# Single edits to a minibinder against a RelE/ParE family toxin

The target was a type II toxin-antitoxin system RelE/ParE family toxin from Morganellaceae.

Target sequence: MVIYKTKMFKNSFKKMPINDAALIDIANEVYAGHFEADLGGGIIKKRICIHGKGKSSGIRTIIFYKQGSNLFFADGWKKSHLSAKKSKEITDDELESYKDLAKDLFSATKNKIDKMVALGLLTEVKHD

Starting binder sequence: SEEELKERVVAYIARKIKAASGGGLTDAEVDRLARRAYRVVMMALGDEPLSFDQLTFIFDVLAD

The predicted pose of the binder on its target:
């Protein structure tokens, strides 16, 4: 079982990267069933707090995971950066797209995953 | 022309879906599925605008 970041997740945190050790800790919480919501199809919503910001708004992440699969950090945002005009944190179209991508990733062969890593669509989260 | 690129890629995907379906889908269903698949491609690429060749290549990788 391997932990990956998608390109979209990396782009969302390009200016404030989350280090791999923190991502591993978050993944371990998900493996233990500690997360805010299961949106179906292996789409998990997880809150994380940025240490050092005190009581600042937390980070929301979308994680793709089913028991026995690889884990993918798929998307994320700061709660304070949500558009004031957005009626939902995640639109129905976005959720549908998450489910489609997750299905492709859960069913992908090792060869397909390795190809996506080579293309920069996925990046492995590595233990030190 | 970002909208033009999107429509070209959607048309490419629609042709692939229609061919794979063997005529079992209406044009409206093909269009809906093609636009859904386009969103998945853009999501996989982090929503950055790219060329037609890059987008269709990534679709082919994801569809494999």
């Amino acid at each position: 079982m391997v932990i990956y970041k998608t390109k979209m997740f990396k782009n969302s945190f390009k200016k404030m990267p989350i280090n791999d050790a923190a991502l591993i800790d978050i993944a371990n919480e998900v493996y233990a069933g500690h997360f805010e919501a299961d949106l179906g199809g292996g789409i998990i919503k997880k809150r994380i707090c940025i240490h050092g910001k005190g009581k600042s708004s937390g980070i929301r992440t979308i994680i793709f995971y089913k028991q026995g699969s690889n884990l993918f950090f798929a998307d994320g945002w700061k709660k304070s950066h949500l558009s004031a005009k957005k009626s939902k944190e995640i639109t129905d179209d976005e959720l549908e797209s998450y489910k489609d991508l997750a299905k492709d990733l859960f069913s992908a062969t090792k060869n397909k995953i390795d190809k996506m890593v080579a293309l920069g669509l996925l990046t492995e989260v590595k233990h030190d | 022309s970002e909208e033009e690129l999107k429509e070209r890629v959607v048309a490419y995907i629609a042709r692939k879906i229609k061919a794979a379906s063997g005529g079992g889908l209406t044009d409206a269903e093909v269009d809906r599925l093609a636009r859904r698949a386009y969103r998945v491609v853009m999501m996989a690429l982090g929503d950055e605008p790219l060329s037609f060749d890059q987008l269709t290549f990534i679709f082919d990788v994801l569809a494999d």

All structures and binding effects described here were predicted by a model, and none is an experimental result.

## Design 1: L62W

Replacing L62 in the binder's third helix with tryptophan lowered computed binding. The leucine had rested against target M116, while its backbone hydrogen-bonded to target K112. With tryptophan, the binder could not be placed reliably, so there were no new contacts to compare. The large ring may have been too bulky for this site. The starting design remained the incumbent, the best so far and the basis for the next edit.

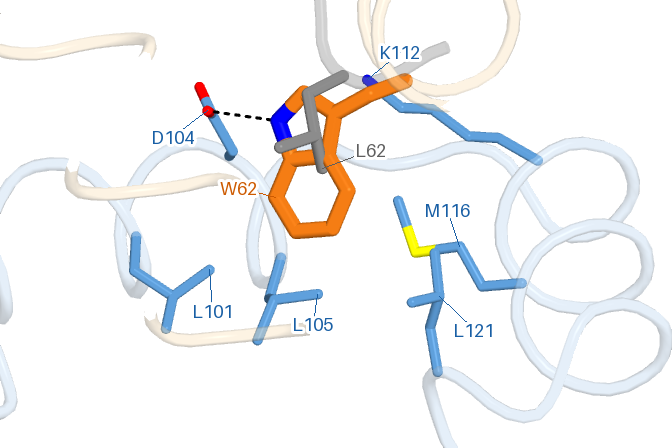
L62W near target K112 and M116, with the old side chain gray, the new one orange and target residues blue. Here and below, any dashes link polar atoms that lie close in one sampled model; the text goes by what most predictions agree on, which may be fewer bonds.

## Design 2: D64Y

Computed binding went down with D64Y, at the binder's C-terminus. The aspartate had only grazed target K112, and the tyrosine design had no dependable bound structure, leaving the loss unexplained.

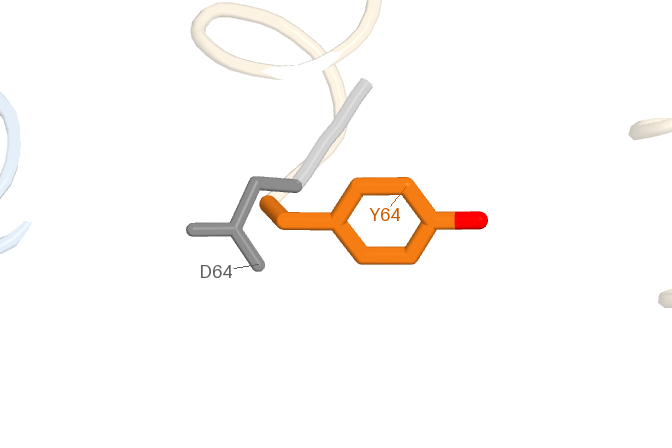
D64Y, with no target residue near enough to draw.

## Design 3: L62Q

Glutamine at binder position 62 sent computed binding far down. Leucine's contacts with target M116 and K112 gave way to an uncertain binding arrangement. Glutamine is close to leucine in size but polar, which suggested that hydrophobic character mattered beside the methionine.

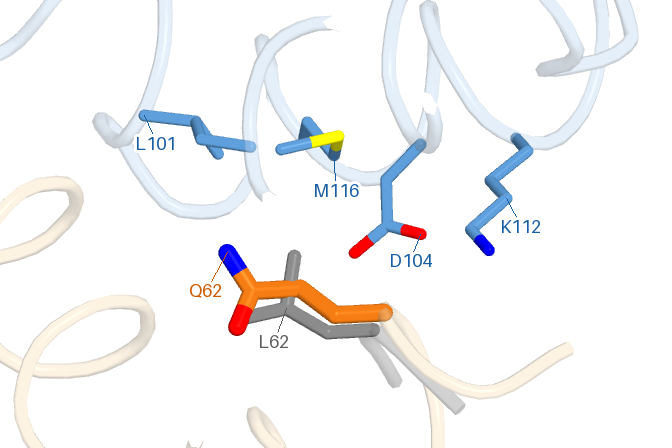
L62Q with target L101, D104, K112 and M116.

## Design 4: Y12F

Y12F, in the binder's first helix, caused a large drop in computed binding. The tyrosine had made no consistent contact with the target, and the edited binder's position was unclear. The missing hydroxyl might have supported the binder's own fold, but the interface offered no explanation.

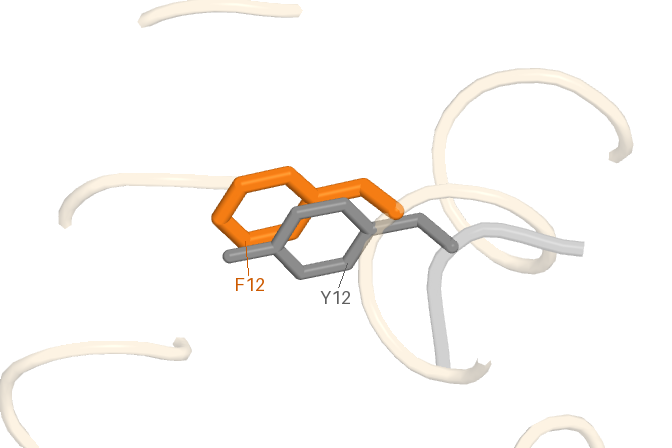
Y12F, with no target residue within drawing distance.

## Design 5: D47N

When D47, in the loop between the binder's second and third helices, became asparagine, computed binding went up sharply. Both residues merely brushed target M8, so the contacts did not account for the gain. A neutral amide may have been easier to accommodate than a charged carboxylate near that nonpolar side chain. This design became the incumbent, carrying D47N forward.

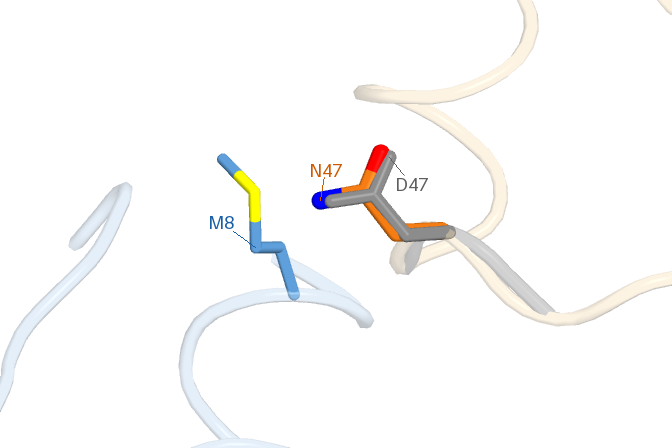
D47N beside target M8.

## Design 6: R36A

Trimming R36 in the binder's second helix to alanine brought computed binding down. Arginine had lain against target E96 and formed salt bridges with E96 and D100, whereas alanine kept only a faint contact with D100. The likely cost was the loss of a long, positive side chain that could reach this acidic patch.

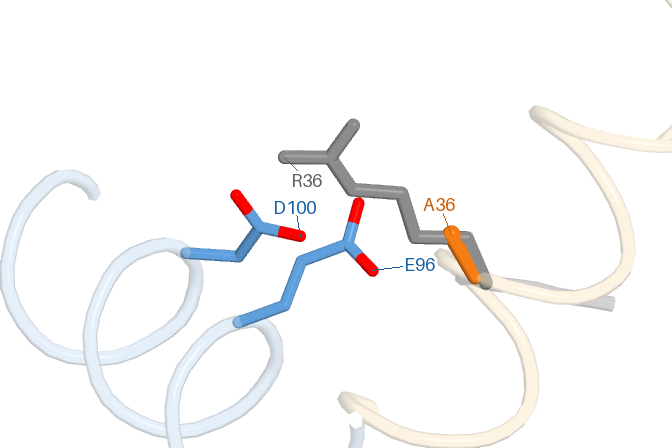
R36A with target E96 and D100.

## Design 7: R39H

Computed binding fell with R39H, about a turn further along the same helix. In the incumbent, R39 made a salt bridge to target E96 and a hydrogen bond to target S97. Histidine just skimmed S97, probably because it is too short, and too seldom charged, to stand in for arginine.

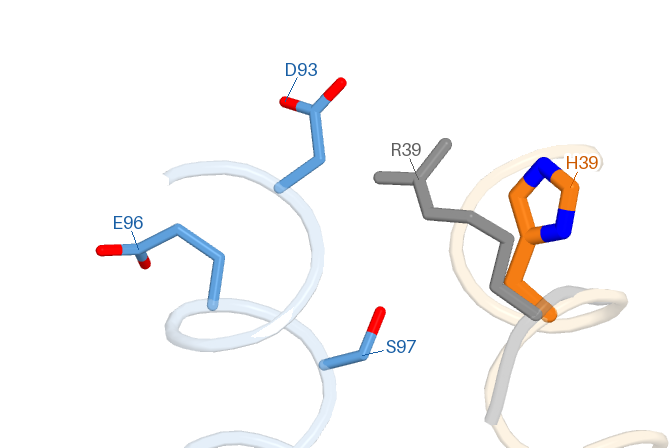
R39H with target D93, E96 and S97.

## Design 8: E48L

The binder loop edit E48L reduced computed binding. Glutamate had formed a salt bridge with target K7 and a hydrogen bond with target N11. Leucine's side chain could make neither and had only marginal contact with N11. The backbone hydrogen bond from binder G46 to N11 also disappeared, suggesting that E48 helped hold the surrounding loop against the target.

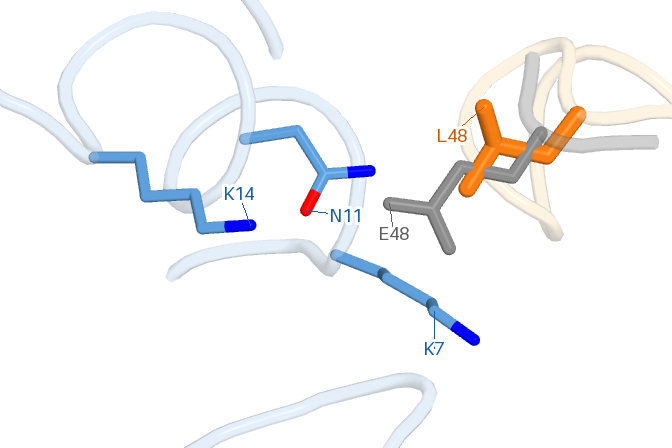
E48L with target K7, N11 and K14.

## Design 9: L62R

With arginine in place of binder L62, computed binding dropped steeply. No trustworthy complex emerged to show what became of the contacts with target M116 and K112. Taken with tryptophan and glutamine, the result pointed to a site suited to a nonpolar side chain of moderate size.

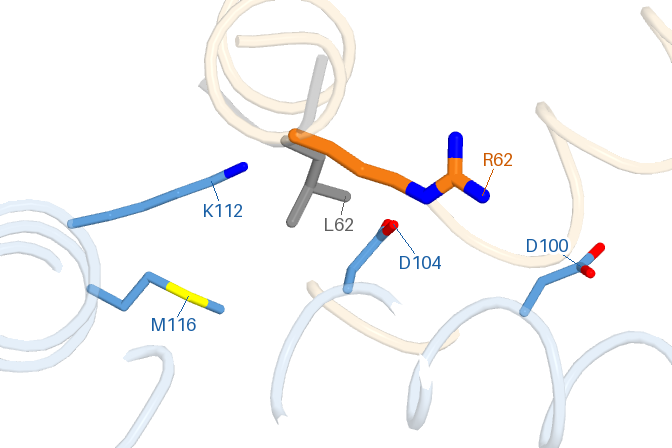
L62R with target D100, D104, K112 and M116.

## Design 10: R39Y

Tyrosine at binder position 39 took computed binding down. The salt bridge to target E96 and hydrogen bond to target S97 were replaced by a glancing contact with S97, and binder R36 stopped resting against E96. As with histidine, a polar ring seemed a poor substitute for a flexible, positive side chain.

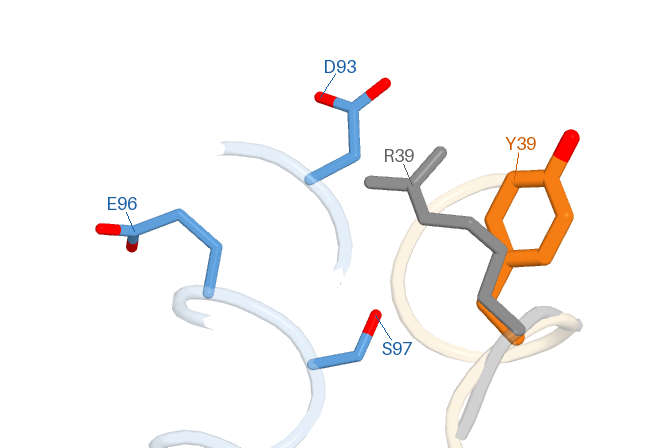
R39Y with target D93, E96 and S97.

## Design 11: F57E

F57E, in the binder's third helix, raised computed binding. Phenylalanine had leaned on target L119, which glutamate hardly reached, so the contacts alone did not explain the improvement. The position may have been exposed enough to water to favor a polar residue. The new incumbent carried D47N and F57E.

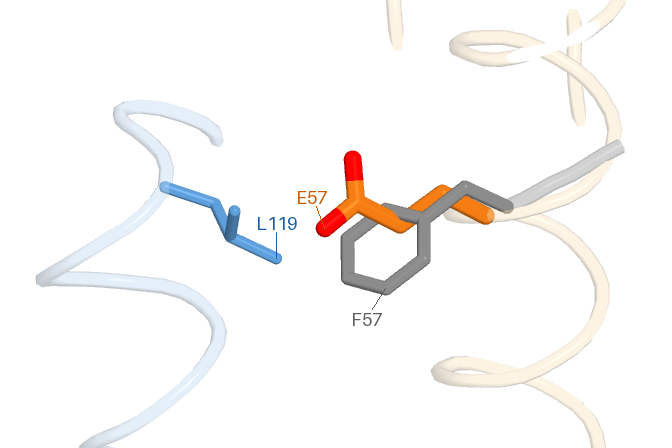
F57E beside target L119.

## Design 12: V61E

Computed binding went far down when V61, in the same binder helix, became glutamate. Valine had sat against target K115 in the incumbent; glutamate met target L119 instead. Binder I58 lost its contact with target L121. Further away, binder R36 left target E96, gaining packing and a backbone hydrogen bond at target D100 and a salt bridge to target D104. Replacing a small nonpolar residue with a charged one appeared to shift the wider interface, and the new contacts did not compensate.

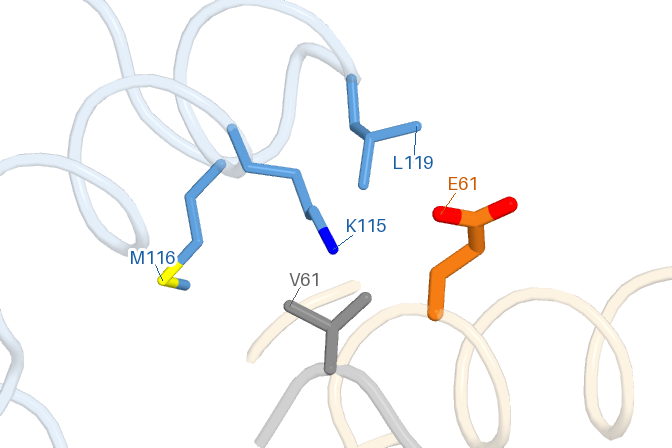
V61E with target K115, M116 and L119.

## Design 13: L45W

Enlarging L45, at the end of the binder's second helix, to tryptophan lowered computed binding. Tryptophan kept leucine's contact with target L121 and also reached target K7, while binder E57 and V61 settled against target L119. Added contact was therefore no guarantee of improvement. The ring may have fitted awkwardly beside the binder's loop.

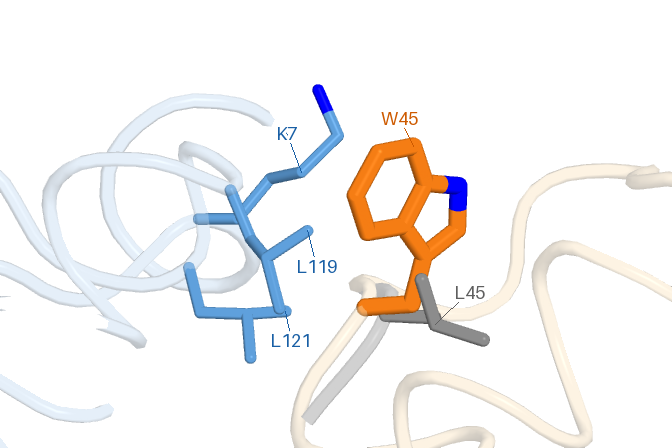
L45W with target K7, L119 and L121.

## Design 14: L45R

L45R left computed binding about level. Arginine gave up the packing against target L121 and only grazed target K7. Meanwhile, binder E48 gained packing against K7, as did binder E57 and V61 against target L119. These changes may have offset one another, and the incumbent kept its leucine.

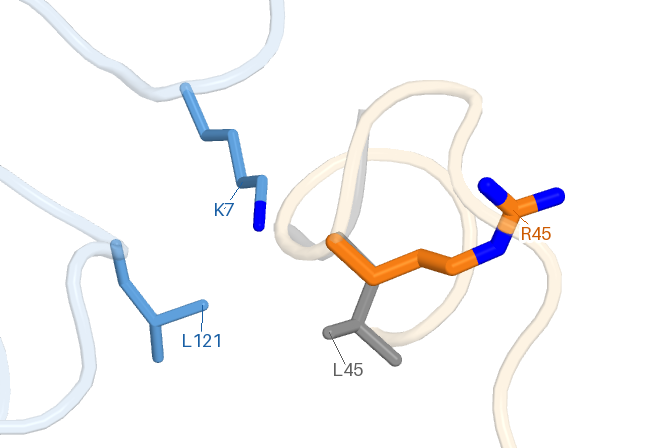
L45R with target K7 and L121.

## Design 15: L45A

A large rise in computed binding followed the edit L45A. Alanine lost the contact with target L121 and only lightly touched target K7 and N11. The neighboring binder loop, however, engaged more closely: N47 nestled against target M8, and E48 against K7 and N11. A small side chain plausibly gave the loop more room than leucine, tryptophan or arginine had. L45A joined D47N and F57E in the incumbent.

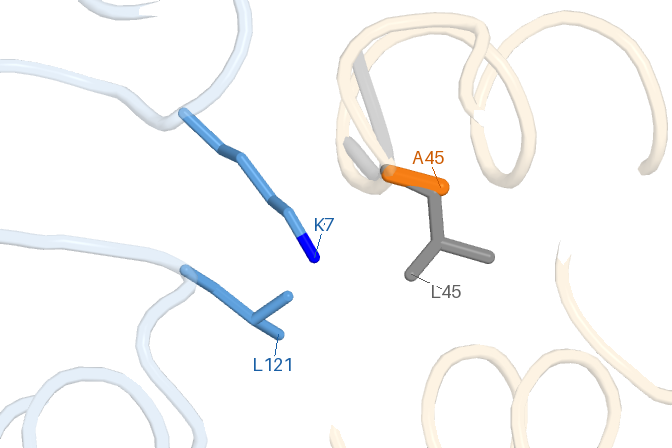
L45A with target K7 and L121.

## Design 16: R36M

Methionine at binder position 36 drove computed binding sharply down. The salt bridges to target E96 and D100 dwindled to faint contacts, and binder N47 no longer rested on target M8. Since both short alanine and long methionine fell behind arginine, positive charge seemed to be the important feature.

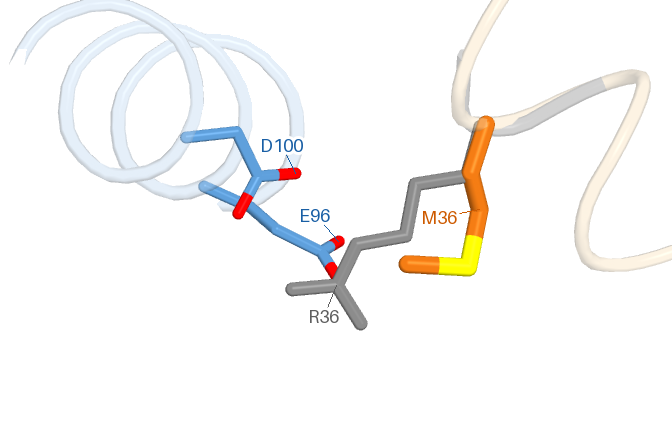
R36M with target E96 and D100.

## Design 17: E57N

Computed binding was essentially unchanged by E57N. In this incumbent, binder E57 lay against target L119, which asparagine scarcely touched. Neither that contact nor the negative charge appeared essential, and E57 was retained.

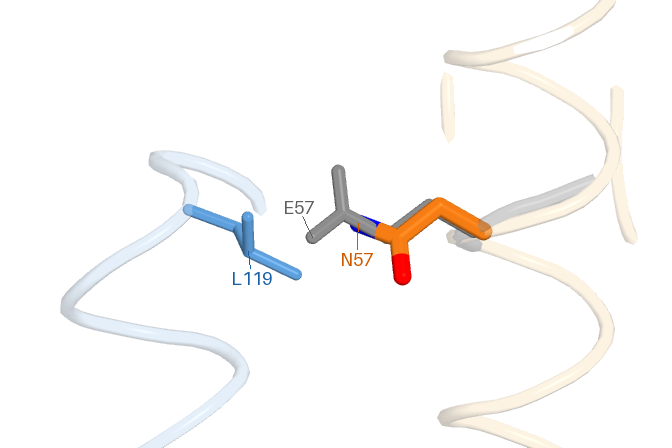
E57N beside target L119.

## The final design and what the target favored

The best design combined L45A, D47N and F57E, with computed binding far above the start and a confidently predicted interface.

Final binder sequence: SEEELKERVVAYIARKIKAASGGGLTDAEVDRLARRAYRVVMMAAGNEPLSFDQLTEIFDVLAD

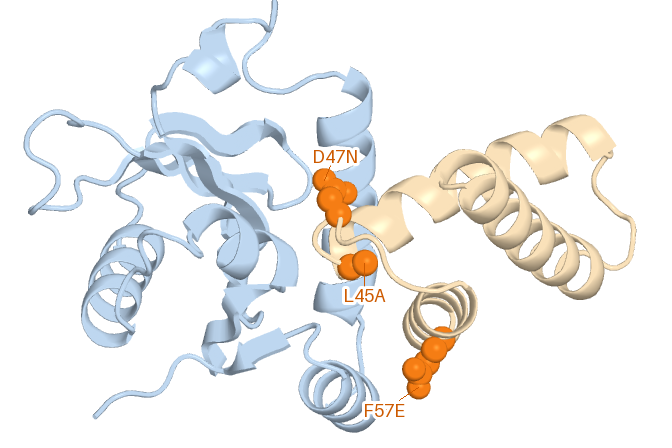
The final complex, with the target pale blue, the binder pale orange and the side chains changed by L45A, D47N and F57E as orange spheres.

On the binder's second helix, the predictions favored arginines at 36 and 39, facing the target's acidic patch around E96 and D100. Nearby, binder V40 and M43 lay against target S97 and L101, with M43 also reaching target M8 and Y98, although neither position was varied.

Around the binder's loop, they favored a small residue at 45, neutral asparagine at 47 beside target M8, and glutamate at 48 to engage target K7 and N11. The backbone of binder G46 also hydrogen-bonded to N11.

On the third helix, they favored nonpolar V61 and L62 against target K115 and M116, with the unedited binder I58 meeting target L121. Position 57 did better with a polar residue than with phenylalanine.

The predictions argued against removing the charges at binder positions 36, 39 and 48, or placing tryptophan at 45, glutamate at 61, or bulky or polar residues at 62. They also disfavored Y12F and D64Y, so having little contact with the target did not make a position safe to edit.